The binder, a nanobody, covers a patch of a bacterial DUF4250 domain-containing protein where two helices meet a short strand and neighbouring loops. The surface mixes aromatic and aliphatic side chains with polar and charged ones.

Target sequence: MAFENLSKMDPYILLSMVNMKLRDFDDHDLDSFCATYEINREELEKKLKDAGFEYDPETNQFKYNSL

Starting nanobody: QVQLVESGGGLVQPGGSLRLSCAASGSDIRTSAVGWYRQAPGKQRELVAHILINGNTEYADSVKGRFTISRDNAKNTVYLQMNSLKPEDTAVYYCNERRLLYDDGVYFFTSGSESWGQGTQVTVSS

Modelled complex:
Amino acid sequence: MAFENLSKMDPYILLSMVNMKLRDFDDHDLDSFCATYEINREELEKKLKDAGFEYDPETNQFKYNSL
Amino acid sequence: QVQLVESGGGLVQPGGSLRLSCAASGSDIRTSAVGWYRQAPGKQRELVAHILINGNTEYADSVKGRFTISRDNAKNTVYLQMNSLKPEDTAVYYCNERRLLYDDGVYFFTSGSESWGQGTQVTVSS
């Protein structure tokens, strides 16, 4: 699995890997991305949200919601 | 080049207070996640407190209610107010900055966007 042990990963490294792979991913859809890389979407979103990042479907990446 | 300079460490009696400072130069802490870590003799470095880019704060359980992290954007400095200090808080305290990068429409961090300070010693006498 490409993303083993999400709970133990540095959230900033995780953000970077996910955002770069999302940009290169053809479907521009988080559900399809998670299915392809065998990622639990809920676990990913919780991990990154705890670090201040939320998924933005318009830009297909995780961002700070600093509005 | 980015530099982080910690200050404010020293010797203090149990129950005392110290305020650590992490002054950044060459970077803008408004777009960084900044954390204080500590390493006691014979132990691994551990997260103490973390201020996220959006201003949210998080603390290790062992310091909740006693330590407060804050940011002064005008001085480009992050502080750690340490109250009710215990001998168990004795350690070298390090400032860590993770600078958010934006390139080609993507937000990310790299190892090159992380910086550590030199550390400041905090000693709480028993």

Every structure and binding effect described here is a computational prediction, not a measurement. Numbering runs sequentially along each chain and follows no antibody scheme. All mutations are in the binder, and each step is compared with the working design, the best so far.

## Step 1: I53L and F109R

Ile53 in CDR2 packs against target Tyr64 and hydrogen-bonds to it through its backbone. Phe109 in CDR3 rests on target Tyr12, Leu15 and Phe53. How do I53L and F109R rate?

Result: Very harmful, most likely. No reliable complex is predicted. Arginine probably suits this hydrophobic patch poorly, though Leu53 may contribute.

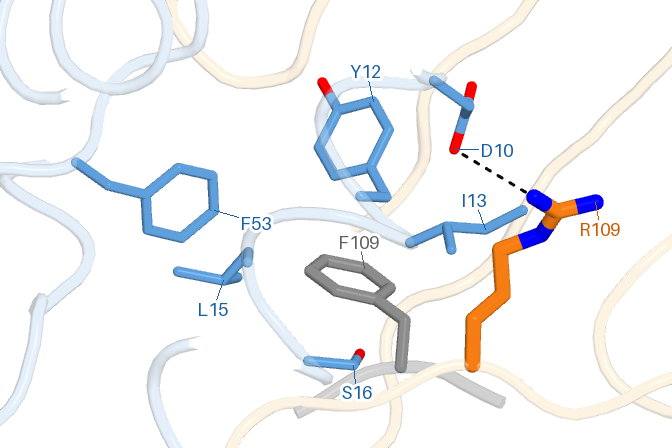
F109R near target Tyr12, Leu15 and Phe53, with the old side chain gray, the new one orange and target residues blue. These views use one predicted model apiece and draw its polar contacts as dashes; the text goes by what most predictions agree on, which may be fewer bonds.

## Step 2: R98G and F109W

Arg98 in CDR3 forms a salt bridge with target Asp10 and, like Phe109, lies against target Tyr12. What happens with R98G and F109W?

Result: Predicted binding drops sharply, with no dependable pose. Glycine gives up the side chain, while tryptophan may be too large for the patch.

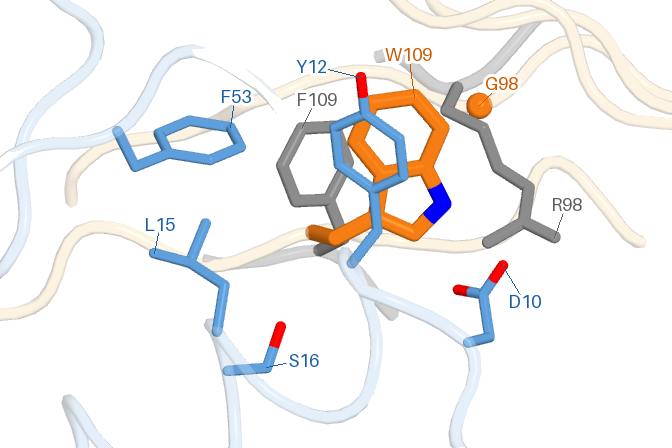
F109W and R98G near target Asp10, Tyr12, Leu15 and Phe53.

## Step 3: I53V and V106Q

Ile53 meets target Tyr64, and Val106 in CDR3 leans on target Asn19 and Arg23. Where do I53V and V106Q rank?

Result: Far below the working design in predicted binding. The model cannot place this variant with confidence, so contacts offer no explanation.

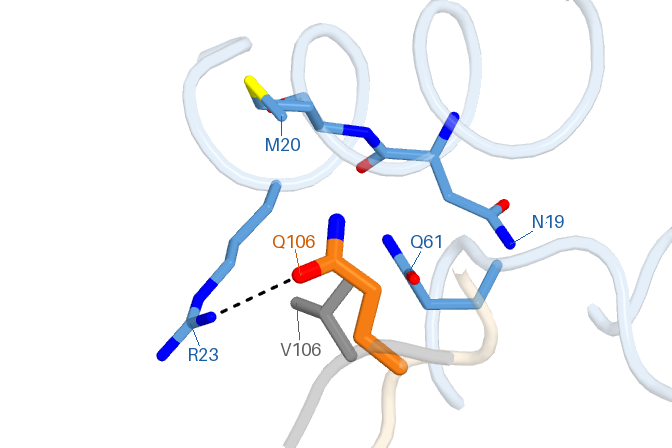
V106Q near target Asn19, Met20, Arg23 and Gln61.

## Step 4: Y107F and F108E

In CDR3, Tyr107 packs against target Lys63 and makes backbone hydrogen bonds to target Asn19 and Gln61. Phe108 covers target Ser16 and Met20. Do Y107F and F108E reduce affinity?

Result: Yes, predicted affinity falls steeply, and no convincing pose emerges. Glutamate is probably a poor cover for methionine, but the missing hydroxyl could matter too.

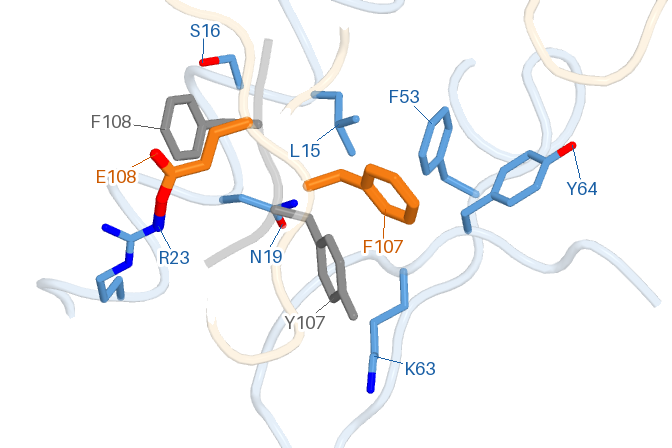
Y107F and F108E near target Ser16, Asn19 and Lys63.

## Step 5: R98Y and D104G

Arg98 pairs with target Asp10, and Asp104 in CDR3 with target Arg23. Is affinity gained or lost with R98Y and D104G?

Result: Neither; predicted affinity is about the same, and the working design stands. Both salt bridges vanish, but Tyr98 still packs against target Tyr12. Exposed ion pairs compete with water, which may explain why these seem dispensable.

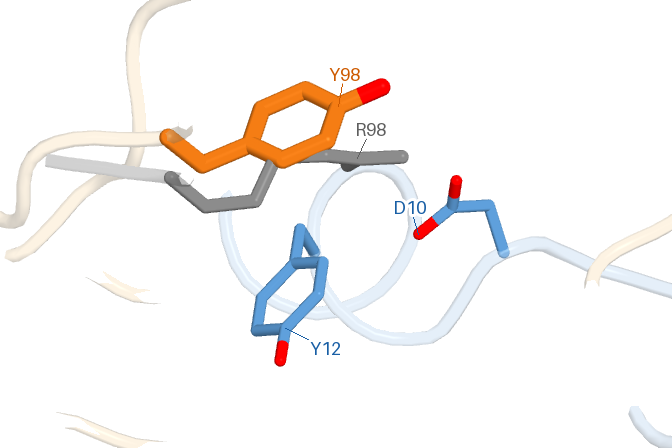
R98Y near target Asp10 and Tyr12.

## Step 6: A33G and L52G

Ala33 in CDR1 touches target Tyr12, and Leu52 in CDR2 touches target Ala51. How do A33G and L52G rate?

Result: Strongly beneficial, by prediction, and both are carried forward. The glycines only graze target Tyr12, but binder Ile53 gains a backbone hydrogen bond to it and packs against both it and target Phe53. Removing bulk probably lets CDR2 settle closer.

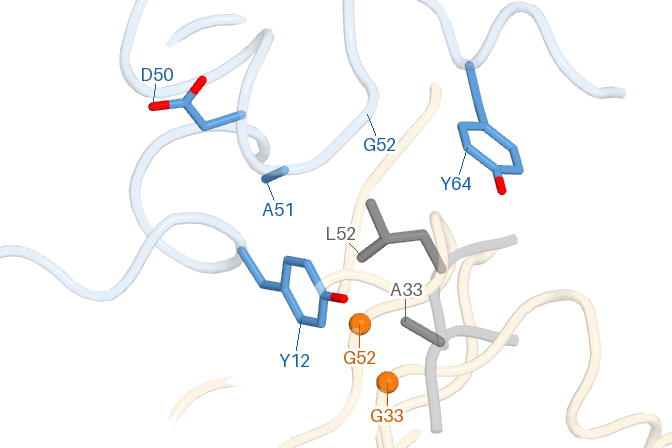
L52G and A33G near target Tyr12, Ala51 and Tyr64.

## Step 7: N54F and G105K

Asn54 in CDR2 now hydrogen-bonds to the backbone of target Asp50. Gly105 in CDR3 brushes target Gln61. What happens with N54F and G105K?

Result: Modelled binding decreases greatly. Phe54 reaches target Gly52, Tyr64 and Asn65 but cannot make the amide's bond, and Lys105 adds no real contact. Binder Ile53 loses both backbone hydrogen bonds, suggesting that CDR2 is unseated.

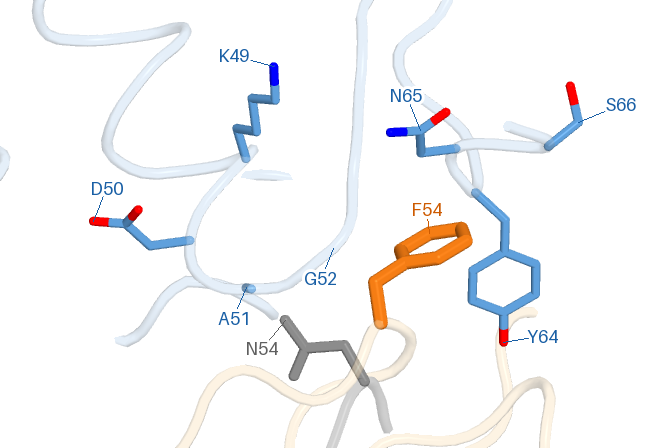
N54F near target Asp50, Gly52, Tyr64 and Asn65.

## Step 8: G52V and V106D

Binder Gly52 skims target Tyr12, while Val106 lies on target Asn19 and Arg23. Where do G52V and V106D rank?

Result: Far lower in predicted binding, without a trustworthy pose. Valine may refill the space CDR2 needs, and aspartate offers no evident rescue despite the nearby arginine.

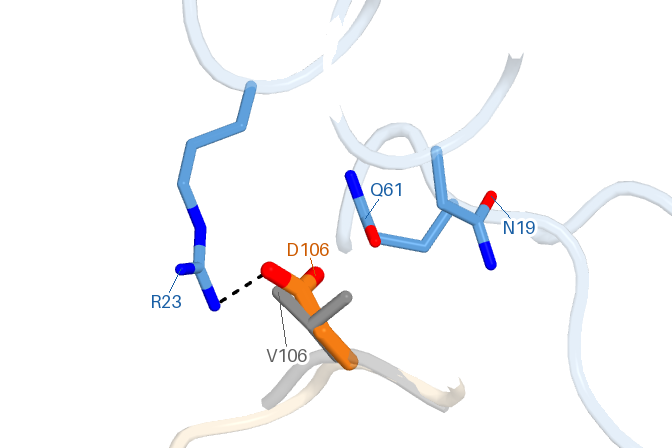
V106D near target Asn19, Arg23 and Gln61.

## Step 9: N54L and L100H

Asn54 bonds to the backbone of target Asp50, and Leu100 in CDR3 packs against target Phe53 and Tyr64. Do N54L and L100H reduce affinity?

Result: Yes, severely in the prediction, which finds no settled pose. Leucine cannot replace the amide's hydrogen bond, and histidine may be too polar for the aromatic pair.

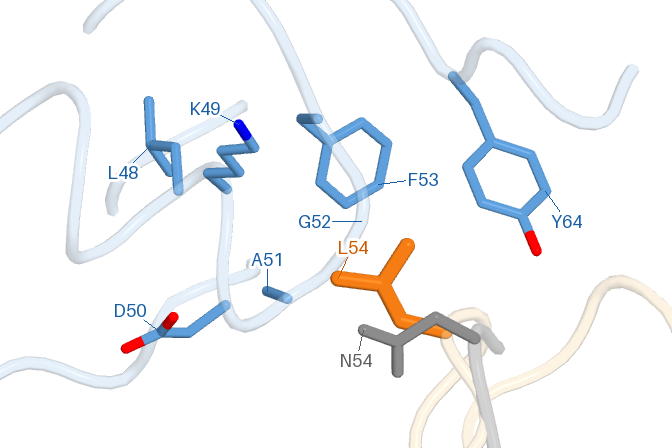
N54L, overlaid on the earlier design's pose, near target Asp50, Ala51 and Gly52.

## Step 10: V106L and Y107L

Val106 contacts target Asn19 and Arg23, while Tyr107 now lies along target Lys63 and Leu67. Is affinity gained or lost with V106L and Y107L?

Result: Much predicted affinity is lost. Leu106 touches target Asn19 and Met20. Leu107 reaches target Leu15 and Phe53, the very contacts binder Phe109 loses, so the new packing seems to displace the old.

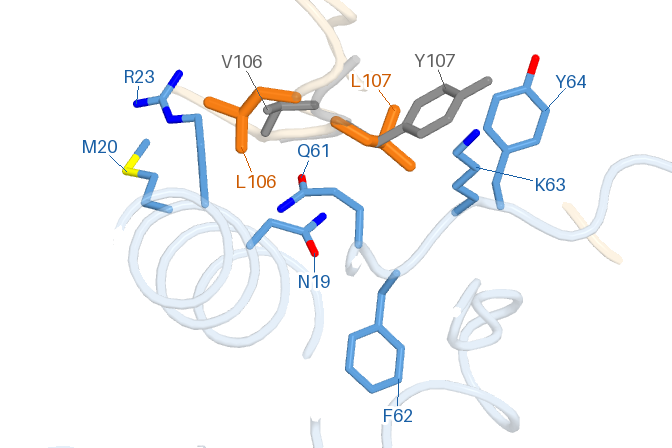
Y107L and V106L near target Asn19, Met20, Lys63 and Tyr64.

## Step 11: G52D and Y107R

Binder Gly52 sits near target Tyr12, and Tyr107 against target Lys63. How do G52D and Y107R rate?

Result: Very harmful, most likely, as no credible complex is modelled. Aspartate may crowd CDR2, and arginine could be repelled by the lysine.

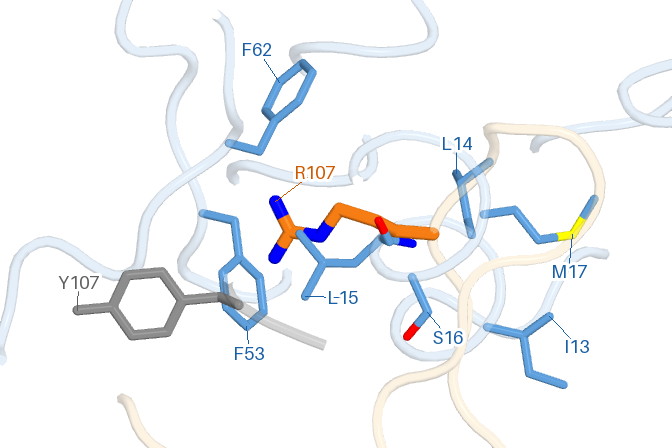
Y107R, overlaid on the earlier design's pose, near target Leu15, Phe53 and Phe62.

## Step 12: L100S and G105H

Leu100 rests on target Phe53 and Tyr64, whereas Gly105 hardly reaches target Gln61. What happens with L100S and G105H?

Result: Predicted binding falls heavily, and the pose is uncertain. Serine probably leaves the rings uncovered, and histidine may restrict a bend that glycine allows.

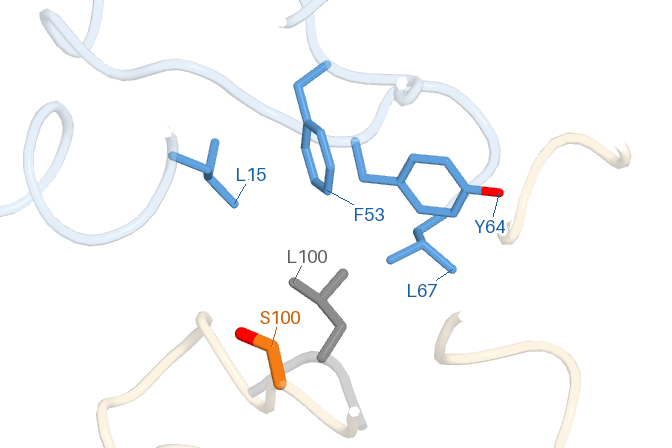
L100S, overlaid on the earlier design's pose, near target Phe53 and Tyr64.

## Step 13: F108W and F109L

Phe108 covers target Ser16 and Met20, and Phe109 meets target Tyr12, Leu15 and Phe53. Where do F108W and F109L rank?

Result: Far below the working design in modelled binding. The pose shifts, placing Trp108 on target Met20 and Arg23, and Leu109 on target Ile13 and Ser16. Leaving the hydrophobic patch is a likely cost.

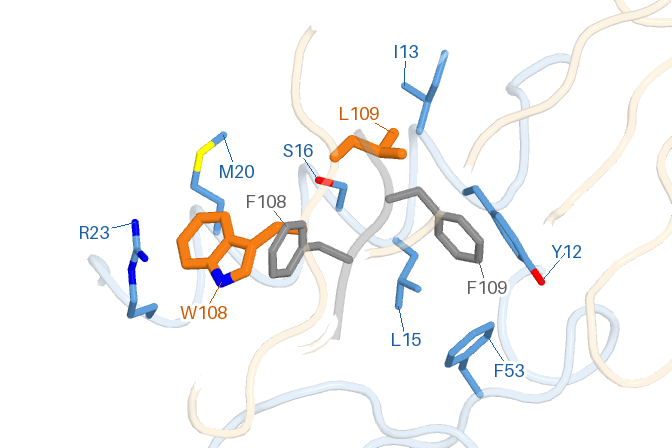
F109L and F108W near target Tyr12, Ile13, Met20 and Arg23.

## Step 14: T31S and D104N

Neither Thr31 in CDR1 nor Asp104 holds a steady target contact in the working design. Do T31S and D104N reduce affinity?

Result: No, they raise predicted affinity, and both are kept. Neither new residue holds a contact either, and binder Ile53 stops packing against target Tyr12. The contacts do not explain this gain.

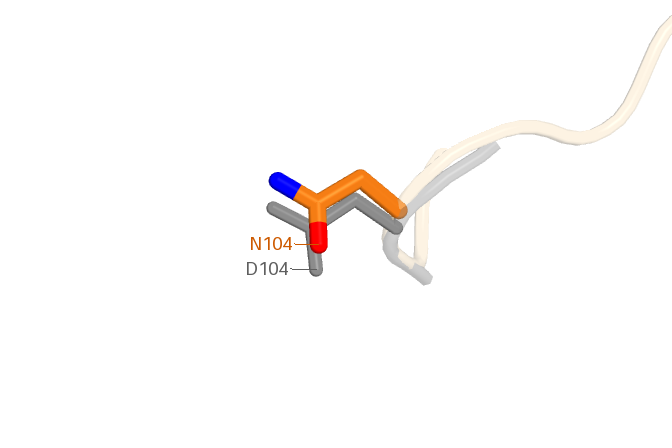
D104N, with no target residue close enough to be drawn.

## Step 15: R98F and F109T

Arg98 pairs with target Asp10, beside Phe109 on the patch around target Tyr12. Is affinity gained or lost with R98F and F109T?

Result: The predicted loss is large. Phe98 packs against target Asp10, Tyr12 and Ile13. Thr109 hydrogen-bonds to target Ser16 and the Tyr12 backbone but misses Leu15 and Phe53. Polar bonds apparently do not replace that packing.

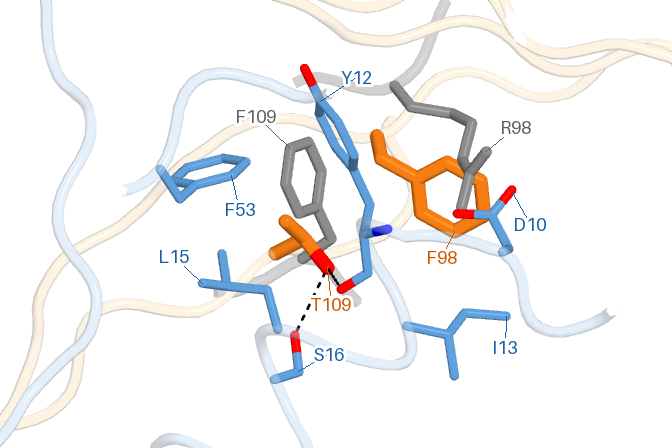
F109T and R98F near target Asp10, Tyr12, Ile13 and Ser16.

## Step 16: V106T and F109L

Val106 now only grazes target Asn19, Arg23 and Gln61, while Phe109 spans target Tyr12, Leu15 and Phe53. How do V106T and F109L rate?

Result: Harmful, most likely. Thr106 gains a hydrogen bond to target Gln61, but Leu109 trades target Leu15 and Phe53 for Ile13 and Ser16. Binder Ile53 and Asn54 each lose a hydrogen bond. Leucine may be too short for the patch.

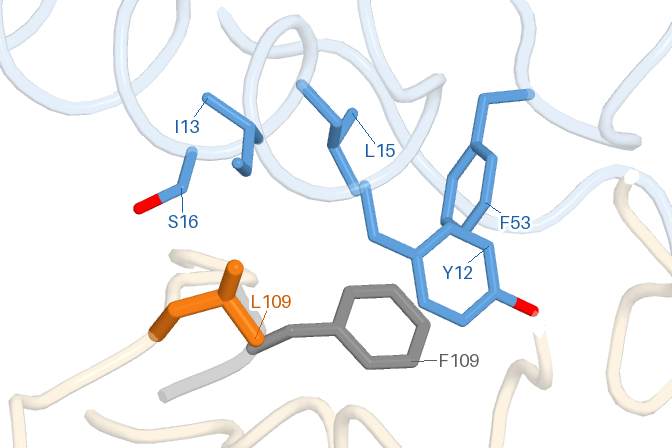
F109L near target Tyr12, Ile13, Leu15 and Phe53.

## Step 17: L100R and F108L

Leu100 lies against target Phe53 and Tyr64, and Phe108 against target Ser16 and Met20. What happens with L100R and F108L?

Result: Expected binding drops sharply, with no reliable pose. Burying arginine's charge is probably costly, and leucine offers the methionine less surface.

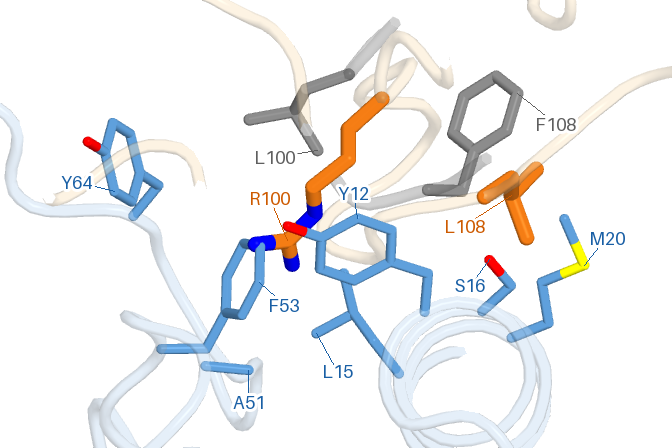
L100R and F108L, overlaid on the earlier design's pose, near target Met20, Phe53 and Tyr64.

## Step 18: G105Y and F109Y

Gly105 brushes target Gln61, and Phe109 covers target Tyr12, Leu15 and Phe53. Where do G105Y and F109Y rank?

Result: Far lower in predicted binding. Tyr109 keeps the old contacts and Tyr105 adds none, though binder Ile53 loses its hydrogen bond to target Tyr12. A buried hydroxyl or a stiffer loop could be responsible; the contacts cannot say which.

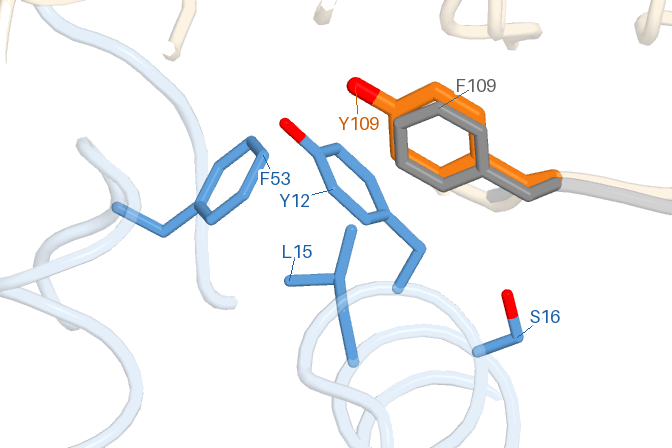
F109Y near target Tyr12, Leu15, Ser16 and Phe53.

## Step 19: N54D and Y107F

Asn54 bonds to the backbone of target Asp50, and Tyr107 packs against target Lys63 and Tyr64. Do N54D and Y107F reduce affinity?

Result: Yes, predicted affinity falls greatly, and the pose shifts. Asp54 loses the bond, probably because a carboxylate cannot donate to a backbone carbonyl. Phe107 stays on target Lys63 but leaves Tyr64.

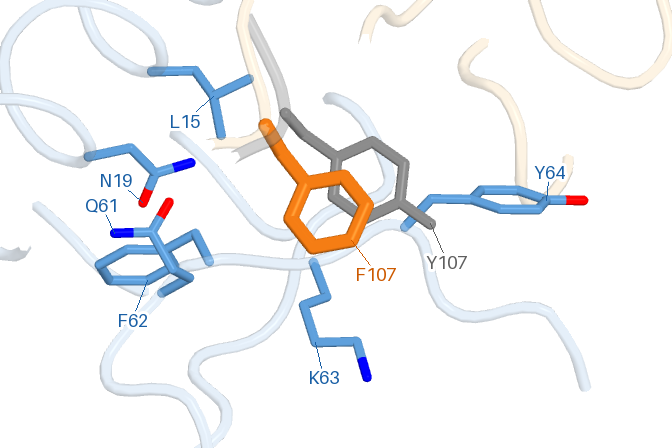
Y107F near target Asn19, Lys63 and Tyr64.

## What this target wants

The best design comes from step 14 and carries T31S, A33G, L52G and D104N. It is predicted to bind far better than the start, with a confidently modelled interface.

Final nanobody: QVQLVESGGGLVQPGGSLRLSCAASGSDIRSSGVGWYRQAPGKQRELVAHIGINGNTEYADSVKGRFTISRDNAKNTVYLQMNSLKPEDTAVYYCNERRLLYDNGVYFFTSGSESWGQGTQVTVSS

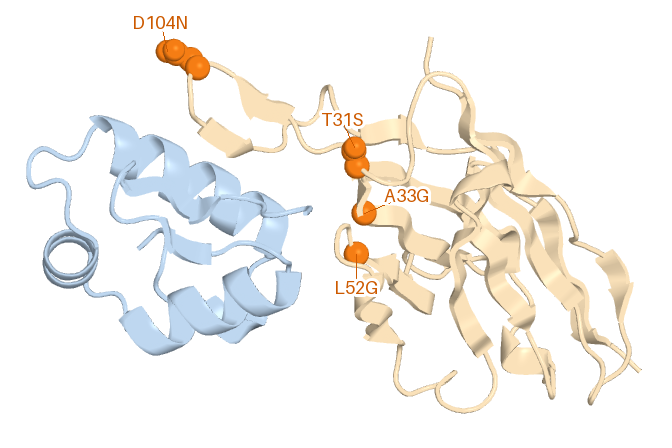
The final complex, with the target pale blue, the binder pale orange and side chains that differ from the start as orange spheres.

Mutations always come in pairs, so preferences at single positions are inferences. In CDR3, the predictions favor Phe109 on target Tyr12, Leu15 and Phe53, a nonpolar Leu100 on target Phe53 and Tyr64, and Phe108 over target Ser16 and Met20. They also favor Tyr107, which lies along target Lys63 and Tyr64 while its backbone bonds to target Asn19. Binder position 98 appears to accept arginine or tyrosine against target Tyr12.

The predictions favor glycines at binder positions 33 and 52, apparently letting the Ile53 backbone bond to target Tyr12 and Tyr64. Binder position 54 seems to need asparagine's amide for the backbone of target Asp50. Ser31 and Asn104 are favored as a pair, for no visible reason.

They argue against charged or polar replacements at binder positions 100, 108 and 109, and against side chains at binder positions 52 and 105. Even close substitutes for the CDR3 aromatics, Ile53 or Val106 appear only in weaker predicted binders, so the precise fit seems to matter more than salt bridges.